Editing an antibody Fv against the sulfurtransferase TusD

The target was TusD from Sodalis glossinidius, a sulfurtransferase of the kind bacteria use to relay sulfur for tRNA modification. The site centred on a helix near its C-terminus, together with the loops at either end and neighbouring strands.

Target sequence: MSLDYCLMVTGPAYGNQRASSALQFARALLECGHRLGTVFFYQDGVHNANRLSAPAGDEVDLVRAWHELAQQHQVALHVCAAAALRRGVTDALQASLLKRSGENLQPGFELSGLGSLVQAALGCDRFIQF

Starting Fv: VH: QVQLVESGGGVVRPGRSLRLSCAASGFTISDSFMNWVRQAPGKGLEWVAYIVPGTGKKYYRDSVKGRFTISRDDSKNTLYLQMNSLRTEDTAVYYCARIDVTDDSNEIPTWGMDVWGLGTTVTVSS VL: DIVMTQSPLSLSVTPGEPASISCRSSQSLYGVLNEYALDWYLQKPGHSPQLLIYLVSNRFSGVPDRFSGSGSGTEYTLKISRVEAEDVGVYYCMQNLNKPYTFGQGTKLEIK

Predicted starting complex, target first:
Amino acid sequence: MSLDYCLMVTGPAYGNQRASSALQFARALLECGHRLGTVFFYQDGVHNANRLSAPAGDEVDLVRAWHELAQQHQVALHVCAAAALRRGVTDALQASLLKRSGENLQPGFELSGLGSLVQAALGCDRFIQF
Amino acid sequence: QVQLVESGGGVVRPGRSLRLSCAASGFTISDSFMNWVRQAPGKGLEWVAYIVPGTGKKYYRDSVKGRFTISRDDSKNTLYLQMNSLRTEDTAVYYCARIDVTDDSNEIPTWGMDVWGLGTTVTVSS
Amino acid sequence: DIVMTQSPLSLSVTPGEPASISCRSSQSLYGVLNEYALDWYLQKPGHSPQLLIYLVSNRFSGVPDRFSGSGSGTEYTLKISRVEAEDVGVYYCMQNLNKPYTFGQGTKLEIK
């Protein structure tokens, strides 16, 4: 039976294993024939969307891995705008409005509000938090 | 002014069908979770079904699954409930209600049913 | 299905006195945004329901500050600090964590 999943990621790309566990889970559910509509990055999870991250040589590039997952499977990658801006992750529009010198949001990610998270969670069959 | 107006209720015999309508004004129904909630005479509230914004994915309580169909016509801004194979226990006032999750900038979005219609009465009896 | 159980099912209150309504869920309502998915509704006599409180403790627009909600896990409370005549009706808690969404049985509030 195919189910619609939504994931929320609160762990950063590096420093613990919550984000890497979420990515592994996302890949597994897709391999089992389920659908993944949205991954929502909240709190420290917004760092998964920072394209300026430079992983150590022995670490997985999770920022790039999320982007690739989204392209391959048409997964929406939403990032809490408030949490992202507080932590120095921004797109071109917000950087301009805040008079910052540049943007660092990885392609494939989109800044959104908490209403977007609630809408995704209410509209799916399974909501899993990391 | 946000408003919901139900219609289509009536008296029918068991096994028959009715279609309820809920006309929305002041907002776009495809942007909200639209619900049917019913209340049998002298009883409490019972959630029946809702339709997800955008995609239109539908969810039902088990007792109506396979008999009732929720739908919306976005061009008419109208929600529907097609009720087939009606039973006496389906007798109730039927309300449509909105869950509004449209402001992505809110710190704490509203999750509750913030707008309700006045209801339309369905009576299923021999 | 998550079962919502209210107590008391009926209460009579002298105007100006406090009232308290309890709601218990068959499982924790902890969910999205680290909030508990519990709402309170009031249905005044002859009217459709109206939202009072969402996410345990947030008053909906236009709801007087004499209404307050609290709770966590499986136990929730709606309090009215000073009951007024306009508060008469049936109060329902509802969970919207899991489909099917479910209501408590209702608590009828009357004025003595």
């Amino acid at each position: 039976m195919s189910l619609d999943y939504c994931l929320m990621v609160t762990g950063p790309a590096y420093g613990n294993q919550r984000a890497s566990s979420a990515l592994q889970f996302a890949r597994a559910l897709l391999e089992c024939g389920h659908r993944l509509g949205t991954v929502f990055f909240y709190q420290d999870g917004v760092h998964n969307a920072n394209r300026l991250s430079a992983p150590a040589g022995d670490e997985v590039d999770l920022v790039r891995a999320w982007h690739e997952l989204a392209q391959q499977h048409q997964v929406a990658l939403h990032v809490c705008a408030a949490a992202a801006l507080r932590r120095g992750v921004t797109d071109a529009l917000q950087a301009s409005l805040l008079k910052r010198s540049g943007e660092n949001l990885q392609p494939g990610f989109e800044l959104s509000g908490l209403g977007s998270l609630v809408q995704a969670a209410l509209g799916c069959d399974r909501f899993i938090q990391f | 002014q946000v408003q919901l107006v139900e219609s289509g209720g009536g008296v029918v015999r068991p096994g028959r069908s009715l279609r309820l309508s809920c006309a929305a004004s002041g907002f776009t129904i495809s942007d909200s979770f639209m619900n049917w909630v019913r209340q049998a005479p002298g009883k409490g509230l019972e959630w029946v079904a809702y339709i997800v914004p955008g995609t239109g994915k539908k969810y039902y309580r088990d007792s109506v699954k396979g008999r009732f169909t929720i739908s919306r016509d976005d061009s008419k801004n109208t929600l529907y409930l097609q009720m087939n194979s009606l039973r006496t226990e389906d007798t109730a006032v039927y309300y449509c209600a909105r869950i509004d999750v449209t402001d992505d900038s809110n710190e704490i979005p509203t999750w509750g049913m913030d707008v309700w219609g006045l209801g339309t009465t369905v009576t299923v009896s021999s | 299905d998550i079962v919502m159980t209210q107590s008391p099912l009926s209460l009579s209150v002298t105007p100006g006195e406090p009232a308290s309504i309890s709601c218990r869920s068959s499982q924790s309502l902890y969910g999205v945004l680290n909030e508990y998915a519990l709402d309170w509704y009031l249905q005044k006599p002859g009217h459709s329901p109206q939202l009072l409180i969402y996410l345990v403790s947030n008053r909906f627009s236009g709801v007087p500050d004499r209404f307050s909600g609290s709770g966590s896990g499986t136990e929730y409370t709606l309090k009215i600090s000073r009951v007024e005549a306009e508060d008469v009706g049936v109060y329902y808690c509802m969970q919207n964590l899991n489909k099917p969404y479910t209501f408590g049985q209702g608590t009828k509030l009357e004025i003595k």

Binder residues are labelled VH or VL, all others belong to TusD, and numbering is sequential along each chain. All structures, and the effect of every edit, came from computational prediction rather than measurement. Each variant was made from, and compared with, the working design, meaning the best so far.

The first edit was VL lysine 99 to arginine, in CDR-L3, where the lysine hydrogen-bonded to the backbone of Leu122 and Cys124. Predicted affinity increased, and this became the working design. Arginine kept both bonds, and VH Tyr59 gained one to the Asp125 backbone. The broad guanidinium group probably suited the carbonyls exposed at the helix's end.

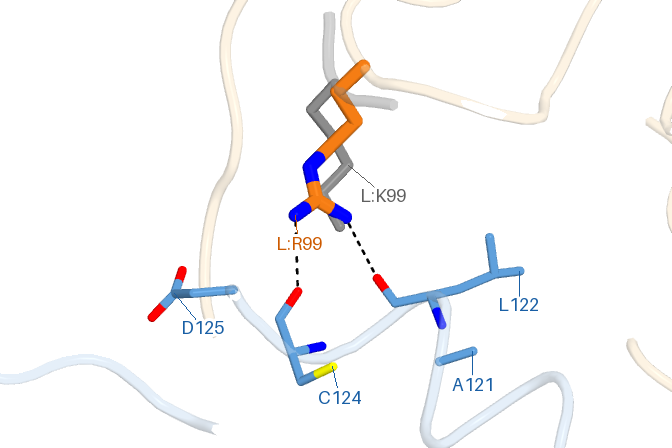
VL lysine 99 to arginine near Leu122 and Cys124, with the old side chain gray, the new one orange and target residues blue. Dashes in these pictures mark polar contacts in a single prediction; the text follows the consensus of the predictions, so the two can differ.

Next came VH lysine 57 to arginine, in CDR-H2. This lysine formed salt bridges with Asp4 and Asp125, close to the positive Arg35. The edit decreased predicted affinity and was dropped. Arginine held Asp125 but lost Asp4, apparently giving up an attraction while the repulsion from Arg35 remained.

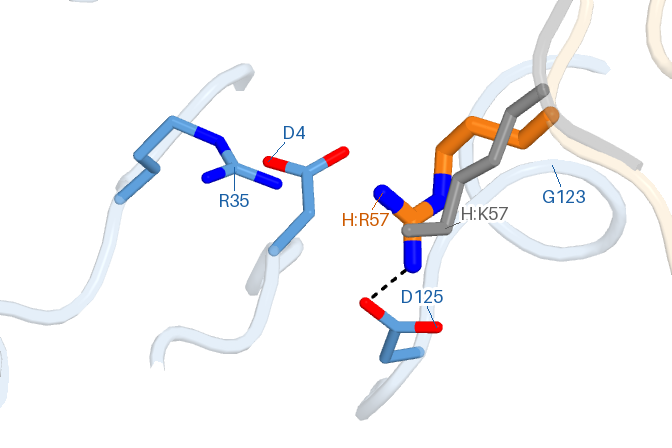
VH lysine 57 to arginine, with Asp4, Arg35 and Asp125.

In CDR-H3, VH aspartate 103 to tyrosine replaced a residue that lay against Gly113 and Gly115 and hydrogen-bonded to Ser116 and the Gly113 backbone. Predicted affinity decreased, so aspartate stayed. Tyrosine lost those bonds and only grazed Gly115. A short, acidic side chain likely fitted better at the start of the helix, where backbone amides are exposed.

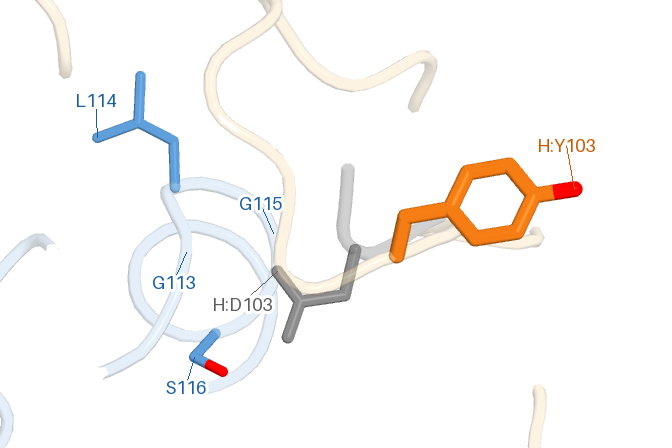
VH aspartate 103 to tyrosine, beside Gly113 through Ser116.

One variant combined VH aspartate 103 to glutamate, VH serine 105 to glutamine, VH tryptophan 111 to histidine and VL asparagine 96 to glycine. The aspartate held the start of the helix, the serine brushed Gly113, the tryptophan rested on Val118 and the asparagine skimmed Leu122. Together they decreased predicted affinity, and the set was discarded. Glutamate bonded to the backbone from Gly113 to Ser116, but glutamine found no lasting partner, and histidine and glycine made only faint contact. Less cover over Val118 may have contributed, though no edit was isolated.

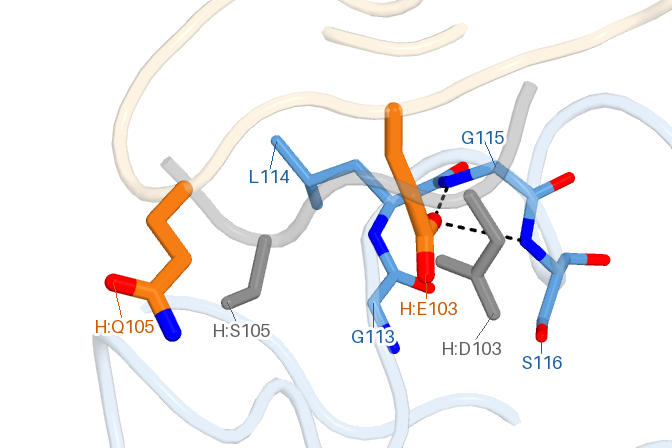
VH aspartate 103 to glutamate and VH serine 105 to glutamine, beside Gly113 through Ser116.

VL asparagine 96 to glycine was then tried alone, removing a side chain that scarcely reached Leu122. A slight increase in predicted affinity brought it into the working design. Glycine had no consistent target contact, so the contacts did not explain the gain.

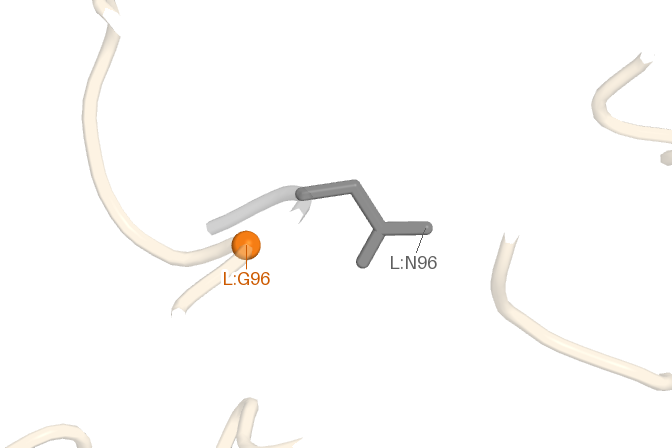
VL asparagine 96 to glycine, with no target residue close enough to draw.

VH threonine 102 to serine trimmed a CDR-H3 residue with no regular partner on TusD. Predicted affinity was essentially unchanged, and threonine stayed. Serine did not engage the target either, suggesting that the missing methyl group mattered little.

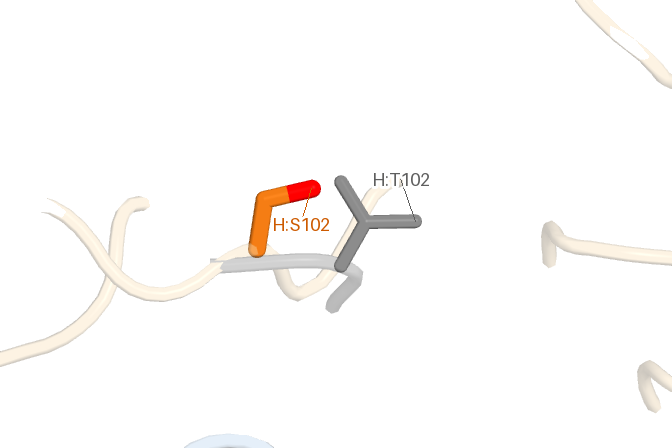
VH threonine 102 to serine, with no target residue within drawing range.

That edit returned alongside VH tryptophan 111 to glutamine, VL valine 56 to alanine and VL tyrosine 101 to phenylalanine. The tryptophan lay on Val118 and the tyrosine just reached Leu122, while the threonine and valine stood clear. Predicted affinity increased, and all four were carried forward. Glutamine still met Val118, serine and alanine stayed off the target, and phenylalanine settled against Leu122. Losing the hydroxyl may have let the ring sit closer to that leucine, but the credit belonged to the group.

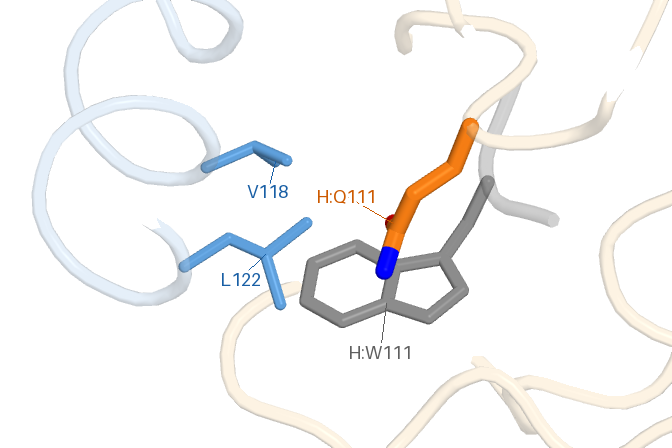
VH tryptophan 111 to glutamine, with Val118 and Leu122.

Another variant joined VH phenylalanine 33 to histidine, VH valine 52 to lysine, VH glycine 54 to aspartate and VL arginine 99 to lysine. The phenylalanine covered Gln119 and Leu122, the valine met Gly123, the glycine had no partner, and the arginine bonded to Leu122 and Cys124. Predicted affinity decreased sharply, and none was kept. Histidine hydrogen-bonded to Gln119 and stayed on Leu122, and VH Lys52 still met Gly123. However, VL Lys99 and VH Tyr59 lost their bonds to the Cys124 backbone, and VH Tyr50 lost its bond to Leu122. The combination seemed to loosen the hold on the helix's end.

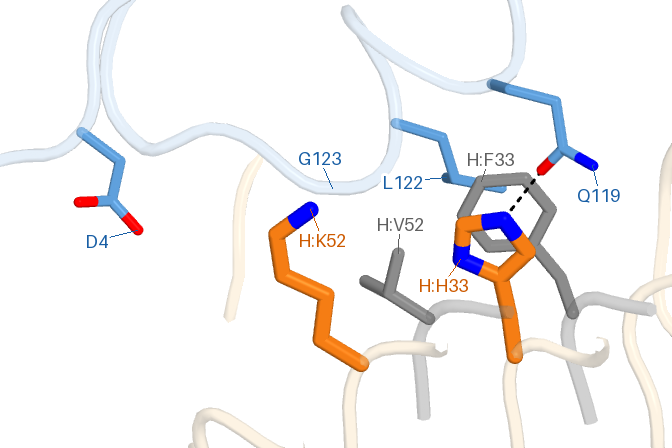
VH phenylalanine 33 to histidine and VH valine 52 to lysine, with Gln119, Leu122 and Gly123.

VH aspartate 104 to histidine altered a residue that made no lasting contact. With predicted affinity about level, the working design stood. Histidine only brushed Gly113 and Ser116, probably too lightly to matter.

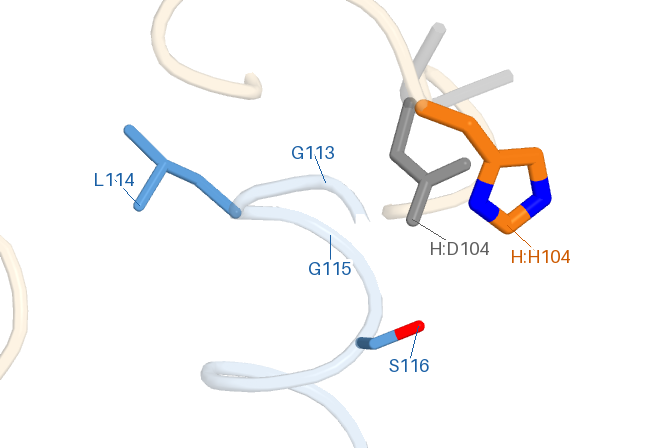
VH aspartate 104 to histidine, near Gly113 through Ser116.

Back in CDR-H2, VH proline 53 to serine removed a ring that leaned on Gln119. There was no appreciable change in predicted affinity, and proline remained. Serine touched Gln119 only lightly, a loss perhaps offset by new backbone hydrogen bonds from CDR-H3 to Gln119 and Leu114.

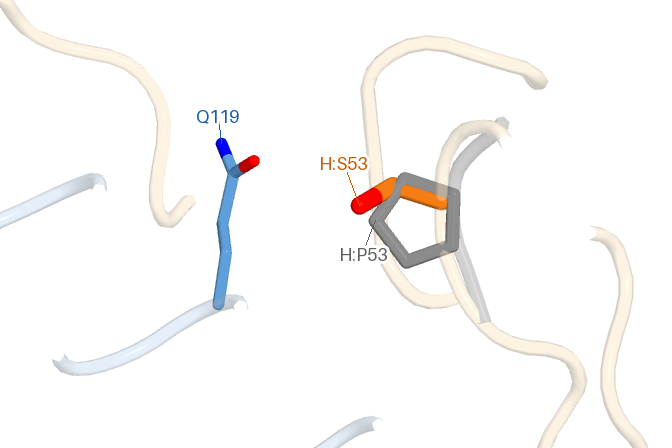
VH proline 53 to serine, beside Gln119.

VH phenylalanine 33 to isoleucine changed the CDR-H1 residue spanning Gln119 and Leu122. The result was a decrease in predicted affinity, so phenylalanine stayed. Isoleucine reached only Leu122, and VH Tyr59 shifted to Gly123, losing its bonds to Cys124 and Asp125. The phenyl ring likely covered more of the helix and helped position its neighbours.

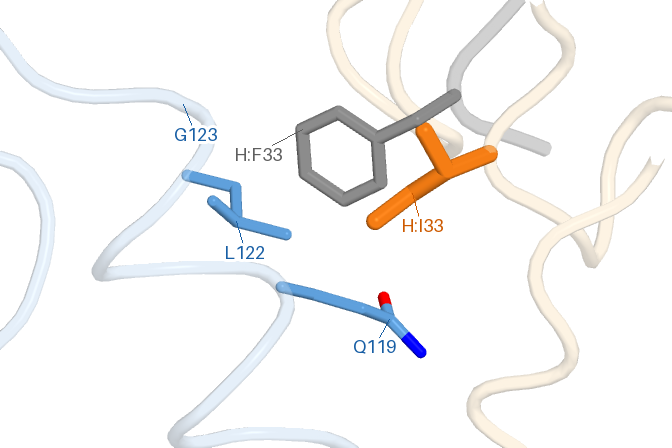
VH phenylalanine 33 to isoleucine, with Gln119, Leu122 and Gly123.

VH isoleucine 99 to leucine reshaped a CDR-H3 side chain that had no persistent contact with TusD. Predicted affinity increased slightly, and leucine was adopted. It just reached Leu122, and VH Val101 gained contact with Gly115, although VH Pro53 and VH Gln111 eased off the helix. Moving the branch point may have improved the fit a little.

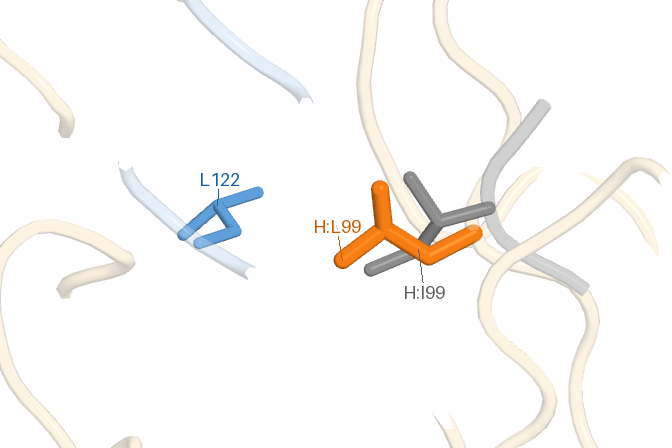
VH isoleucine 99 to leucine, beside Leu122.

With VH asparagine 106 to isoleucine, a polar residue grazing Ala82 became hydrophobic. This left predicted affinity much the same and was not retained. Isoleucine also merely grazed Ala82, presumably burying little extra surface.

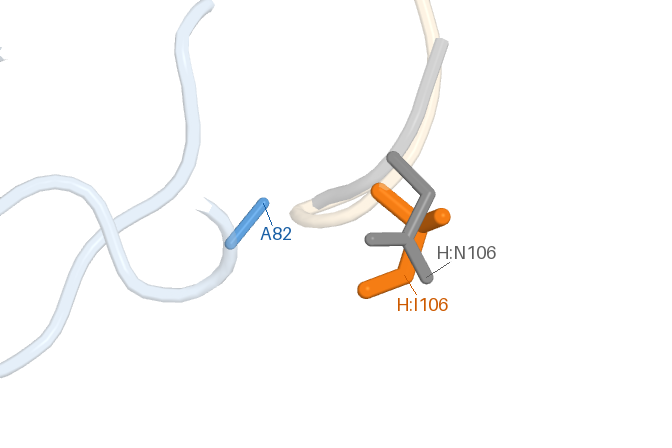
VH asparagine 106 to isoleucine, beside Ala82.

Four VH edits then came together: phenylalanine 33 to histidine, aspartate 103 to glutamate, serine 105 to histidine and glutamine 111 to alanine. The phenylalanine lay across Gln119 and Leu122. The others made only light contact by now, aspartate with Gly113, serine with Ala82 and Gly113, and glutamine with Val118. A large decrease in predicted affinity ruled the set out. VH Glu103 bonded to Gln119, and VH His105 nestled against Ala81, Ser112 and Gly113. Yet VH His33 kept only Leu122, and VH Tyr50 and VH Tyr59 lost bonds to the backbone of Leu122 and Asp125, respectively. Those losses apparently outweighed the new contacts.

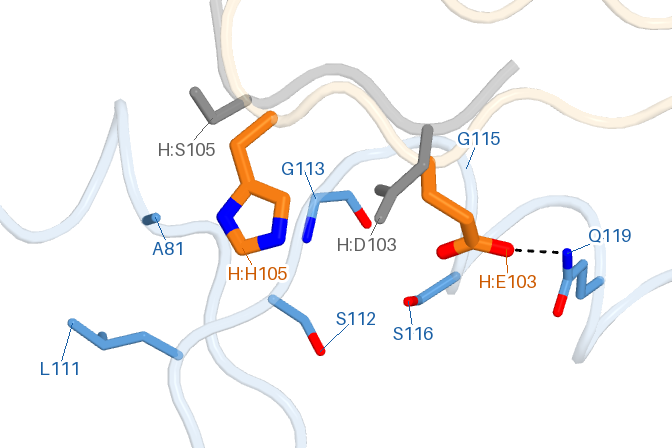
VH serine 105 to histidine and VH aspartate 103 to glutamate, with Ala81, Ser112, Gly113 and Gln119.

A further variant carried VH phenylalanine 33 to tyrosine, VH proline 53 to glutamate, VH aspartate 104 to glycine and VL leucine 33 to phenylalanine. Beforehand, the phenylalanine rested on Gln119 and Leu122, the proline skimmed Gln119, the aspartate brushed Gly113 through Gly115, and the leucine sat against Leu114 and Val118. Predicted affinity decreased, leaving the working design in place. VH Tyr33 added hydrogen bonds to the Gln119 and Gly123 backbone, and VL Phe33 also reached Leu117. Meanwhile VH Tyr59 lost its bond to the Asp125 backbone and VH Pro109 left Gly115. These mixed changes offered no clear explanation.

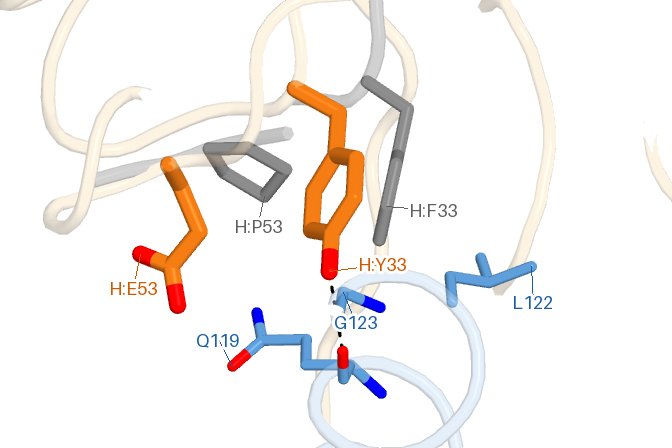
VH phenylalanine 33 to tyrosine and VH proline 53 to glutamate, with Gln119, Leu122 and Gly123.

The best design overall therefore carried Leu99, Ser102 and Gln111 in VH, and Ala56, Gly96, Arg99 and Phe101 in VL. Its predicted affinity had increased greatly over the start, though the modelled interface was only moderately confident.

Final Fv: VH: QVQLVESGGGVVRPGRSLRLSCAASGFTISDSFMNWVRQAPGKGLEWVAYIVPGTGKKYYRDSVKGRFTISRDDSKNTLYLQMNSLRTEDTAVYYCARLDVSDDSNEIPTQGMDVWGLGTTVTVSS VL: DIVMTQSPLSLSVTPGEPASISCRSSQSLYGVLNEYALDWYLQKPGHSPQLLIYLASNRFSGVPDRFSGSGSGTEYTLKISRVEAEDVGVYYCMQGLNRPFTFGQGTKLEIK

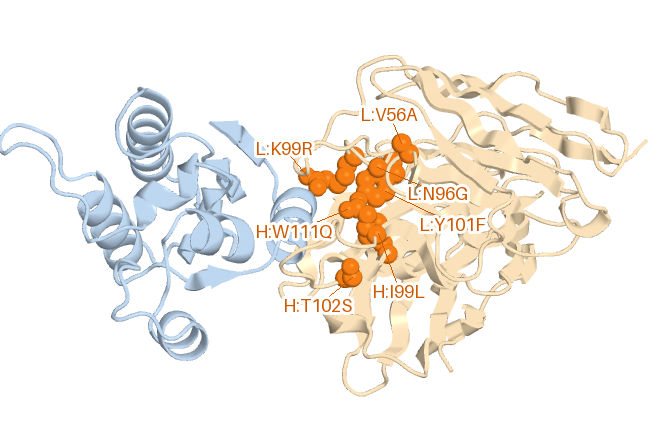
The whole final complex, with TusD pale blue, the Fv pale orange and side chains that differ from the start as orange spheres.

So what did TusD want from a binder? The predictions favored hydrophobic cover along its helix: phenylalanine at VH 33 over Gln119 and Leu122, compact VH Val101 and VH Pro109 around Gly115, and aliphatic VL Val32 and VL Leu33 across Leu114, Leu117, Val118 and Phe127. VL Phe101 added to that cover, though it was never tested alone.

Where the helix ended, they favored hydrogen-bond donors to the backbone from Leu122 to Asp125, namely arginine at VL 99 and tyrosines at VH 50 and 59, with lysine at VH 57 bridging Asp4 and Asp125. They disfavored arginine at VH 57, isoleucine at VH 33, tyrosine in place of VH Asp103, and combinations that gained contacts elsewhere while giving up those backbone bonds.